Antibody Fv variants against an HxlR family transcriptional regulator

Target, a bacterial HxlR family transcriptional regulator: MRQILDRIADKWSLLTIALLAGRTLRFTELRREIDGISQRMLARTLRHLERDGLVRRTVYPVVPPRVDYALTPLGGSLHETIQALVTWTETHQNEIAAARNDYDTRVEIA

Starting Fv, numbered sequentially along each chain: VH: QVQLVQSGAEVKKPGASVKVSCKAFGYTDGFYYIHWVRQAPGQGLEWVGWIPMGLRSARYAQKFQGRVTMTRDTSISTAYMELSRLRSDDTAVYYCARGHLFGPNILFSWGQGTMVTVSS VL: DIQMTQSPSSVSASVGDRVTIACQASQYISNKLNWYQQRPGKAPQLLIYAANILRSGVPSRFSGSGSGTDFTLTINSLQPEDFATYYCQQGYTEDLTFGGGTKLEIK

This is the structural model for those sequences.
């Protein structure tokens, strides 16, 4: 449980999961899409996601070898769960902001 | 609350270009999508494309491929749409709208719209 | 491109009436169908997403149903503020498409 929550908290893992939703991409395509990610950081991110069973790496026997990345069914299920969570925060953003403002006003007076 | 504020109305001649801006205010996660949707007078909504804020590639509807360019400046939370070789049938209100990273195709927030009039 | 067909194109109704608006996709879109309300001179506003989930603050007289290709928006007991144009929109593919709209007018 903690290791999967660490993926949700990890910026690079979230971006990679979002980009692979409904798509199969190569390493260079992912790197090109994620602004500011280094080759080493993307490789580490993909290894962690593969180790957790969230991403599938497929090597095709062609010259040069083609390597594709895609979400597994488990990774797709996680993507949908994250989508529900993010959607919840977006739909309640005004309520959260109002609550934060009310708290900050009480703390300053008290 | 996320608020999208667009640049003011534009009047252009056929063959010119127009560039509309959309600035996001309020809380954002830093990674979201800005869509552009237009509406000709008395007509329905037409999707033009989207650009991610914090990722690289924009995507354009096929009808606009080659005439539209979407750019962004993430340091000021602003997206831009430029439409070139304007024609009279490009006269429309152009809206920006925001989708979040994991729900990019649900348009939760809309700008006020920018009227672009193309007349000779 | 997935074509979205709304019917009817317009409806005349009275306050208190029940109205149903249909939206049909040219191919399977799961539950990735959103509904927007647009009042005259205003930007569209999200009403329903994922076919049947009301956005926070939307009155319960609005409901959505359907999956696959056939979807409906239902408004029970129309109020004066509900007279607007309604659009469906598929979010299944990366190339978003909208229905042609349904204008709801006072009878």
């Amino acid at each position: 449980m903690r290791q999967i929550l660490d993926r949700i908290a990890d910026k690079w893992s979230l971006l990679t999961i979002a980009l692979l939703a409904g798509r199969t991409l190569r390493f260079t395509e992912l790197r090109r899409e994620i602004d500011g990610i280094s080759q080493r950081m993307l490789a580490r991110t993909l290894r962690h996601l593969e180790r957790d069973g969230l991403v599938r790496r497929t090597v095709y026997p062609v010259v040069p070898p083609r390597v594709d990345y895609a979400l597994t069914p488990l990774g797709g299920s996680l993507h949908e769960t994250i989508q529900a969570l993010v959607t919840w925060t977006e739909t309640h953003q005004n309520e959260i902001a109002a609550a934060r403002n009310d708290y900050d006003t009480r703390v300053e007076i008290a | 609350q996320v608020q999208l504020v667009q640049s003011g109305a534009e009047v252009k001649k056929p063959g010119a270009s127009v560039k509309v801006s959309c600035k996001a205010f309020g809380y954002t996660d830093g990674f979201y999508y800005i869509h552009w949707v237009r509406q000709a007078p008395g007509q329905g909504l037409e999707w033009v494309g989207w650009i991610p804020m914090g990722l690289r590639s924009a995507r354009y509807a096929q009808k606009f491929q080659g005439r539209v360019t979407m750019t962004r400046d993430t340091s000021i939370s602003t997206a831009y749409m430029e439409l070139s070789r304007l024609r009279s049938d490009d006269t429309a209100v152009y809206y920006c709208a925001r989708g979040h990273l994991f729900g990019p195709n649900i348009l939760f927030s809309w700008g006020q719209g920018t009227m672009v009039t193309v007349s000779s | 491109d997935i074509q979205m067909t709304q019917s009817p194109s317009s409806v005349s109704a009275s306050v208190g009436d029940r109205v149903t608006i249909a939206c049909q996709a040219s191919q399977y879109i799961s539950n990735k169908l959103n509904w927007y309300q647009q009042r005259p001179g205003k930007a569209p506003q999200l009403l329903i997403y994922a076919a049947n989930i009301l956005r926070s603050g939307v009155p319960s007289r609005f409901s959505g149903s359907g999956s696959g290709t056939d979807f409906t928006l239902t408004i029970n007991s129309l109020q004066p503020e509900d007279f607007a144009t309604y659009y469906c929109q598929q979010g299944y593919t990366e190339d978003l498409t909208f229905g042609g709209g349904t204008k709801l007018e006072i009878k």

All structures and outcomes here are computed by a structure prediction model, and none has been tested by experiment.

What does heavy R56N do to the starting design, the first parent? Heavy Arg56, in CDR-H2, hydrogen bonds to the backbone of target Arg32 and lies against that residue and Glu33.

Result: Predicted affinity is about the same, and the parent stays. Asparagine keeps the hydrogen bond but gives up the packing, which suggests that arginine's length and charge add little in this parent.

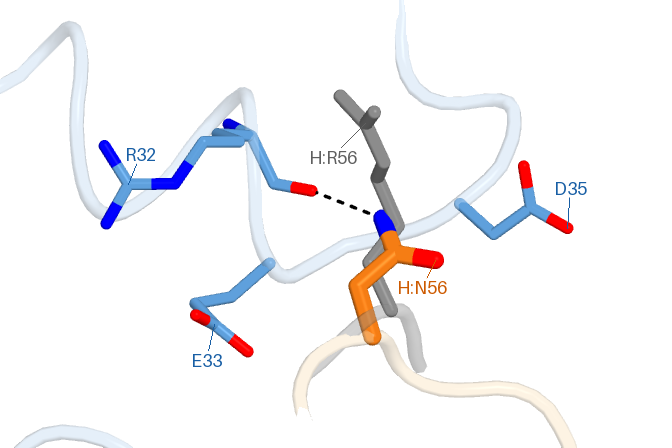
Heavy R56N, with the old side chain gray, the new one orange, and target Arg32, Glu33 and Asp35 blue. Each close-up shows one of several predicted models, with close polar atoms joined by dashes; some don't hold up in repeat predictions, and the text doesn't count them.

How does heavy F108S fare? Heavy Phe108, in CDR-H3, rests its ring on Thr87 in a target helix.

Result: The calculation disfavors it, so phenylalanine remains. The serine cannot be placed reliably, leaving its contacts unknown. A side chain this small may be unable to cover the helix surface that the ring reaches.

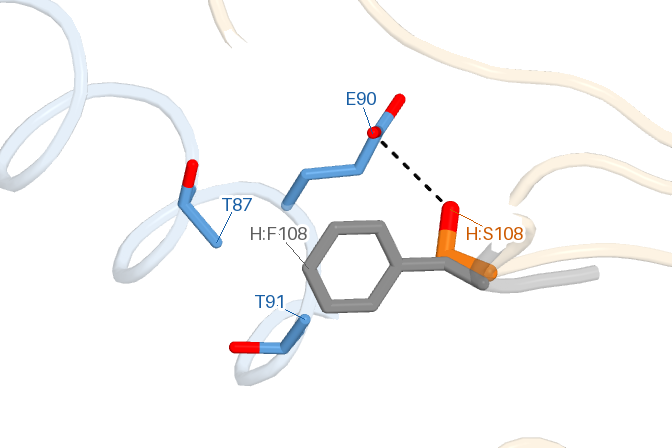
Heavy F108S beside target Thr87, Glu90 and Thr91.

What follows from the positive charge of heavy Y27R? Heavy Tyr27, in CDR-H1, sits against target Gln93.

Result: Predicted affinity hardly moves, and the substitution is not kept. The arginine makes a hydrogen bond through its backbone to target Gln93, but also lies near the like charge of target Arg100. The two effects may offset each other.

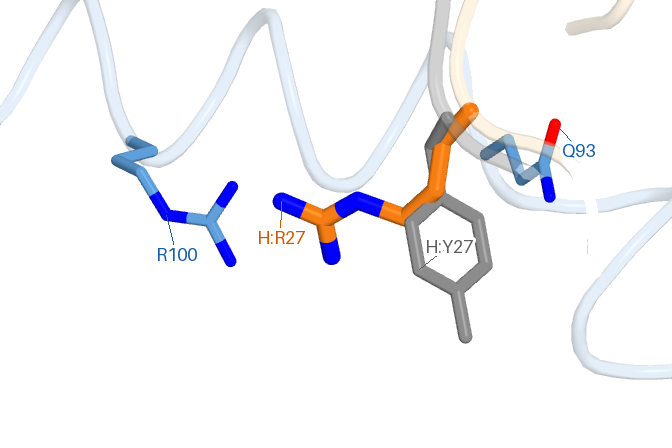
Heavy Y27R with target Gln93 and Arg100.

What happens with heavy L101K? Heavy Leu101, in CDR-H3, contacts Leu15 and Ala18 on a target helix.

Result: Predicted affinity is far lower, and the parent keeps its leucine. The model gives no dependable position for the lysine. A likely cause is the cost of drawing a charge out of water and onto a nonpolar patch that offers it no partner.

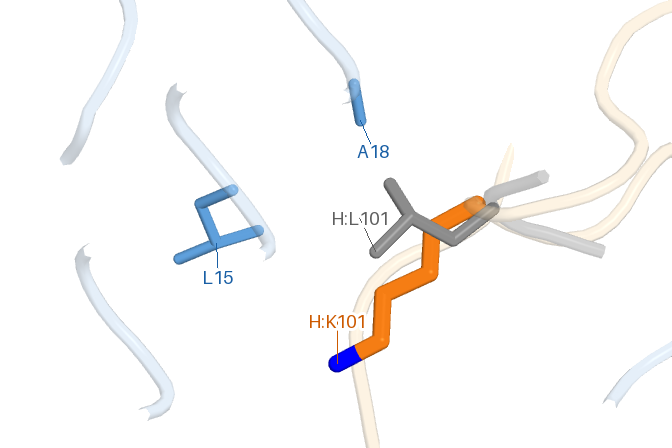
Heavy L101K at target Leu15 and Ala18.

How does the calculation respond to heavy G103L? Heavy Gly103, in CDR-H3, has no side chain and only grazes target Gln83.

Result: This design is strongly favored and becomes the parent. The leucine lies against target Gln83 and Val86, probably covering helix surface that glycine leaves bare, and it may also stiffen the loop. Other contacts shift. Target Asp35 gains a backbone-to-backbone hydrogen bond with heavy Gly54 and a salt bridge with heavy Arg72, and heavy Phe108 now meets target Glu90. Heavy Tyr27 leaves target Gln93, while heavy His100 loses its packing and hydrogen bond with target Thr87. Some of the benefit may come from this wider rearrangement.

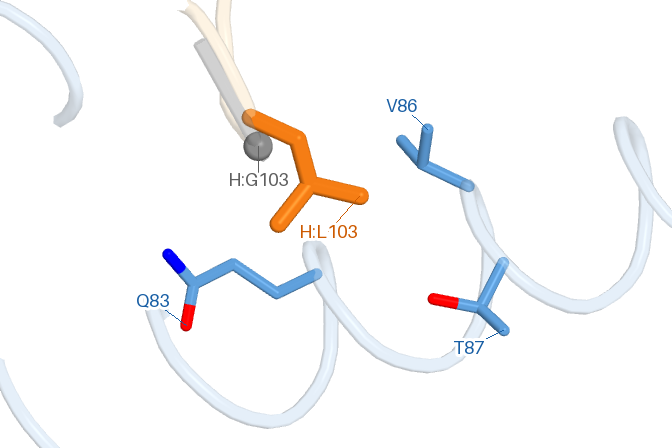
Heavy G103L with target Gln83, Val86 and Thr87.

What does a polar amide do in place of a ring, in heavy F31Q? Heavy Phe31, in CDR-H1, leans on target Lys11 and Leu15.

Result: The calculation has no clear preference, so the parent stands. Glutamine contacts only Leu15 of that pair, and heavy Arg56 picks up a hydrogen bond to the backbone of target Arg32. An aromatic ring appears unnecessary here.

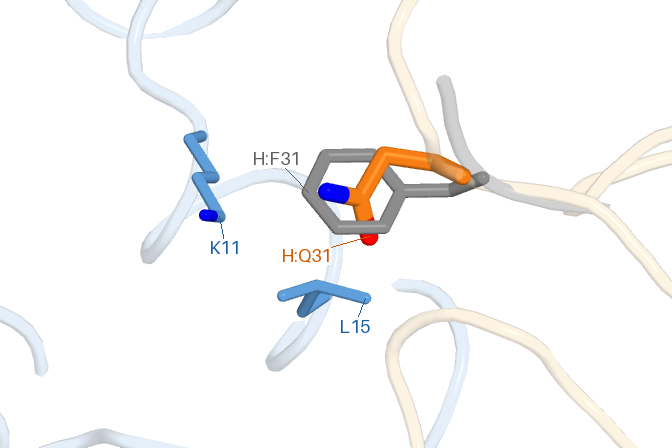
Heavy F31Q next to target Lys11 and Leu15.

What is the effect of light E94S? Light Glu94, in CDR-L3, forms a salt bridge with Arg23 in a target loop.

Result: Predicted affinity is essentially unchanged, and glutamate stays. Serine has no lasting contact with the target. Elsewhere, light Arg55 gains a salt bridge with target Glu90, and light Ser56 a hydrogen bond to the backbone of target Asn94. Either these compensate or the original bridge is worth little.

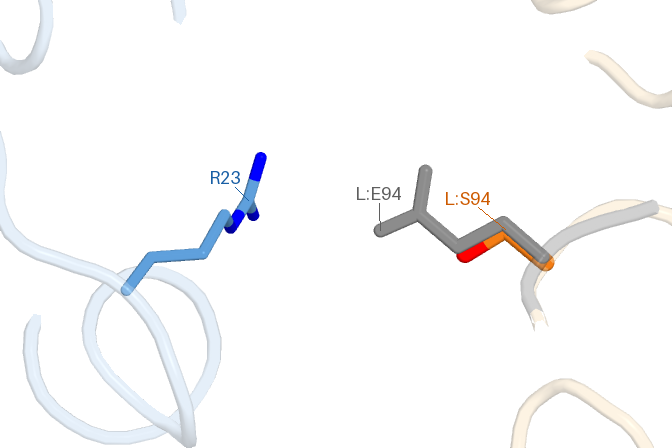
Light E94S with target Arg23.

How does heavy F31L compare with the parent? Heavy Phe31 still touches target Lys11 and Leu15, and this time its replacement is aliphatic.

Result: Predicted affinity is higher, and the substitution joins heavy G103L in the parent. Leucine keeps both contacts, while heavy Arg56 gains a hydrogen bond to the backbone of target Arg32 and a salt bridge with target Asp35. Leucine may fit more easily than the ring while supplying nonpolar surface that glutamine lacks, though the changes at heavy Arg56 could also contribute.

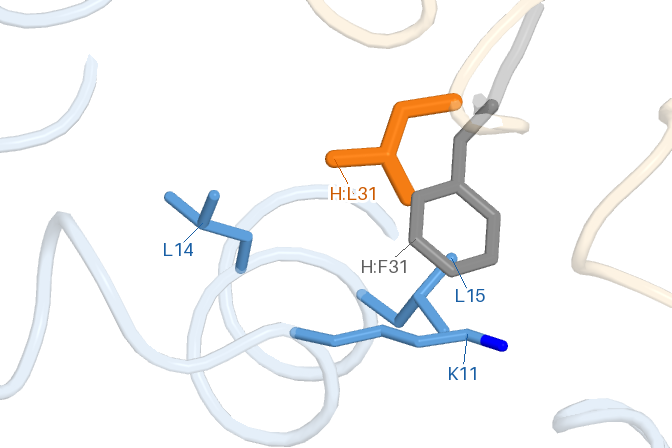
Heavy F31L with target Lys11, Leu14 and Leu15.

What comes of adding a side chain with heavy G54M? Heavy Gly54, in CDR-H2, shares a backbone-to-backbone hydrogen bond with target Asp35.

Result: The design is level with the parent in predicted affinity and is set aside. Methionine preserves the hydrogen bond and reaches target Lys11, Trp12 and Leu15. The extra contact brings no clear gain, perhaps because holding a flexible side chain still has its own cost.

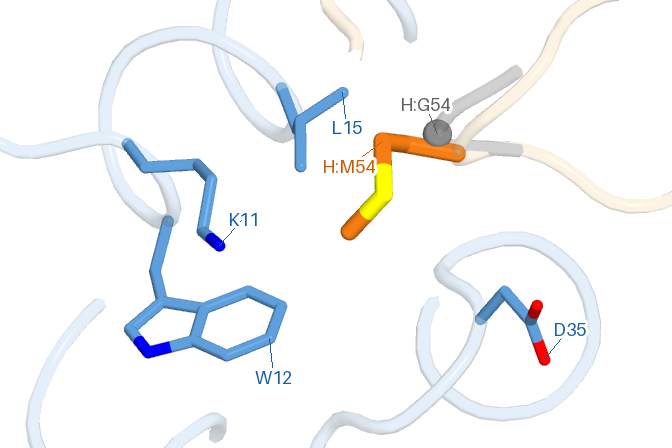
Heavy G54M among target Lys11, Trp12, Leu15 and Asp35.

Where does heavy H100V rank? In the current parent, heavy His100 of CDR-H3 rests on target Val86.

Result: It is disfavored by the calculation, so histidine is retained. Valine only brushes target Val86 and Glu90, and may be too short for this position. Heavy Phe102 gains packing with target Gln83, and light Ser56 both touches and hydrogen bonds to target Asn94, but heavy Leu55 parts from target Glu33.

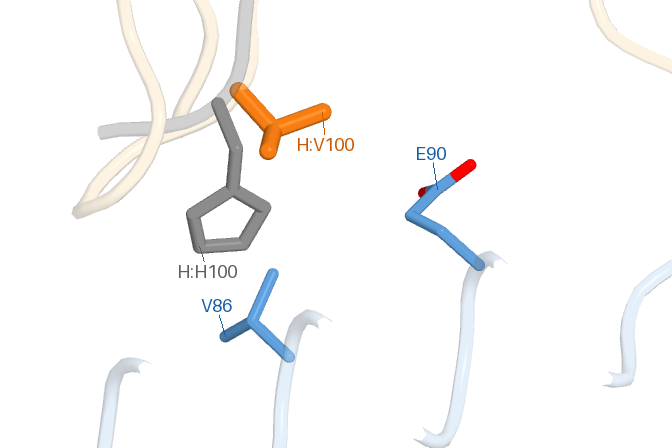
Heavy H100V near target Val86 and Glu90.

What does heavy F108R change? The ring of heavy Phe108 now lies against target Glu90.

Result: Predicted affinity holds roughly steady, and the parent is kept. Arginine maintains that packing and adds a salt bridge to the same glutamate. Taken with the serine design, made in an earlier parent, this suggests that reach matters more here than aromatic character.

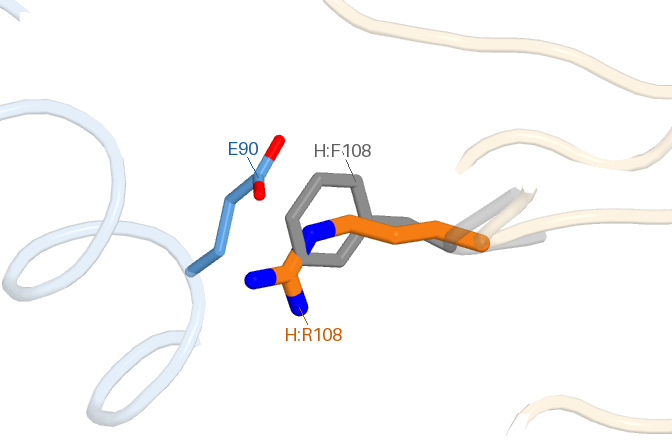
Heavy F108R with target Glu90.

Does the kind of positive side chain matter in heavy R98K? Heavy Arg98, in CDR-H3, makes a salt bridge with target Glu90.

Result: The calculation rates the two about equally, and arginine stays. The shorter lysine makes no persistent target contact, so this bridge seems to contribute little on balance.

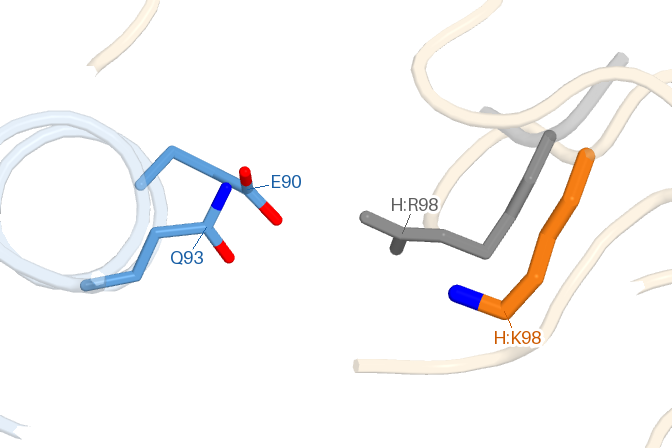
Heavy R98K beside target Glu90 and Gln93.

What does an aromatic side chain do in heavy L103Y? Heavy Leu103 covers target Gln83 and Val86.

Result: Predicted affinity is lower, so leucine carries forward. Tyrosine touches both residues and adds a hydrogen bond to target Thr87, so the contacts alone do not explain the loss. The larger, rigid ring may fit this surface less comfortably.

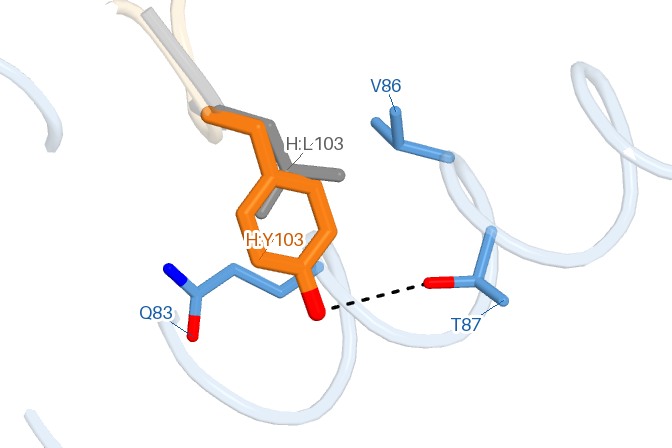
Heavy L103Y with target Gln83, Val86 and Thr87.

What happens when light R55G removes a side chain? Light Arg55, in CDR-L2, makes only glancing contact with target Glu90.

Result: The calculation favors this design, which becomes the parent. Glycine has no stable target contact, but neighboring light Ser56 gains a hydrogen bond to the backbone of target Gln93. Less bulk or more backbone freedom plausibly lets the loop settle against the target helix.

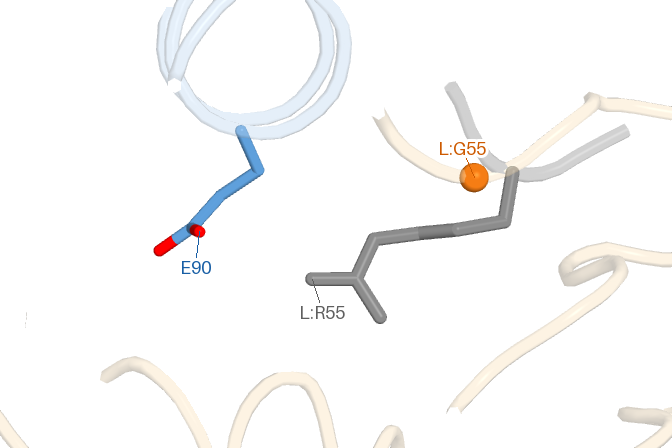
Light R55G near target Glu90.

How does heavy S57R fare? Heavy Ser57, in CDR-H2, hydrogen bonds to target Glu33 through both its backbone and its side chain.

Result: There is no appreciable change in predicted affinity, and serine remains. Arginine keeps the backbone bond and replaces the hydroxyl's bond with packing and a salt bridge to target Glu33. The cost of stripping water from the charges may cancel their attraction.

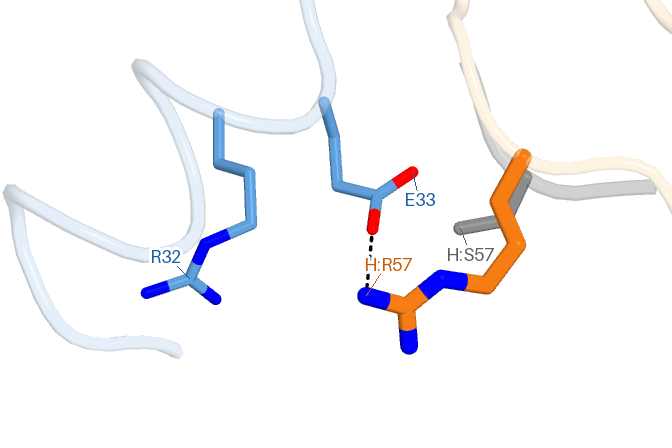
Heavy S57R with target Arg32 and Glu33.

What does heavy A58R do next door? Heavy Ala58, also in CDR-H2, has no regular contact with the target.

Result: Predicted affinity is much the same, and the substitution is not adopted. Arginine finds no steady partner either. Heavy Leu31 gains contact with target Leu14, while heavy Leu55 loses target Glu33 and heavy Arg56 loses its hydrogen bond to target Arg32, apparently with little net effect.

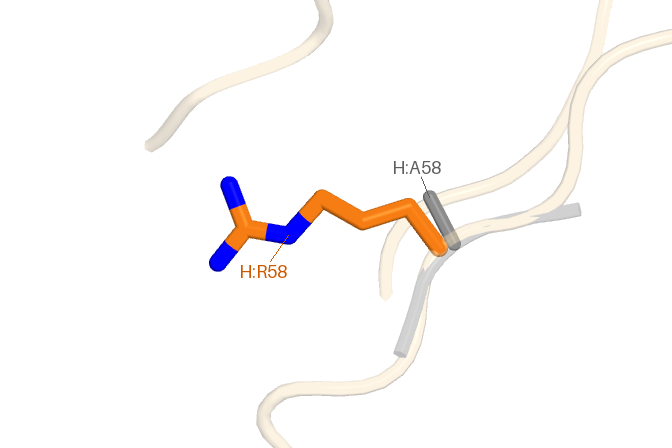
Heavy A58R, with no target residue near enough to be drawn.

The best design overall carries heavy F31L/G103L and light R55G, and its predicted affinity is far higher than that of the starting Fv. Its interface is modelled with confidence.

Best design: VH: QVQLVQSGAEVKKPGASVKVSCKAFGYTDGLYYIHWVRQAPGQGLEWVGWIPMGLRSARYAQKFQGRVTMTRDTSISTAYMELSRLRSDDTAVYYCARGHLFLPNILFSWGQGTMVTVSS VL: DIQMTQSPSSVSASVGDRVTIACQASQYISNKLNWYQQRPGKAPQLLIYAANILGSGVPSRFSGSGSGTDFTLTINSLQPEDFATYYCQQGYTEDLTFGGGTKLEIK

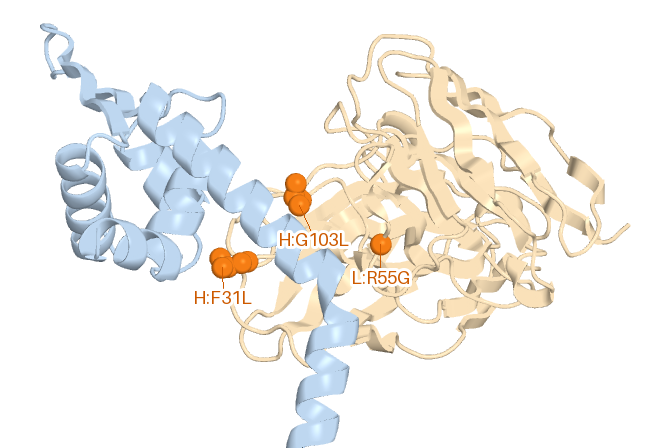
The whole final complex, with the target pale blue, the binder pale orange and the side chains that differ from the start as orange spheres.

Against this target, the predictions favor a nonpolar core laid across the helices. Leucine is the preferred residue among those tried at heavy 103, on target Gln83, Val86 and Thr87; at heavy 101, on target Leu15 and Ala18; and at heavy 31, on target Leu15. Histidine is favored over valine at heavy 100, and heavy 108 appears to need a large side chain, whether phenylalanine or arginine. Heavy Phe102 sits among target Leu14, Ile17, Ala18, His79, Ile82 and Gln83, and heavy Leu55 meets target Leu15, Leu19, Glu33 and Ile34. Both look central, although neither is varied.

Around that core, the modelled contacts are largely polar. Heavy Gly54, Arg56, Ser57 and Arg72 engage the target loop from Arg32 to Asp35. Light Tyr49 hydrogen bonds to target Thr87 and Thr91, and light Ser56 to the backbone of target Thr91, Gln93 and Asn94, with glycine favored over arginine at light 55.

The predictions argue most strongly against lysine at heavy 101, and also against serine at heavy 108, valine at heavy 100 and tyrosine in place of leucine at heavy 103. Substitutions that directly add or remove a salt bridge to target Arg23, Glu33 or Glu90 leave predicted affinity about level, so the calculation favors well-fitted nonpolar side chains over extra charge pairs.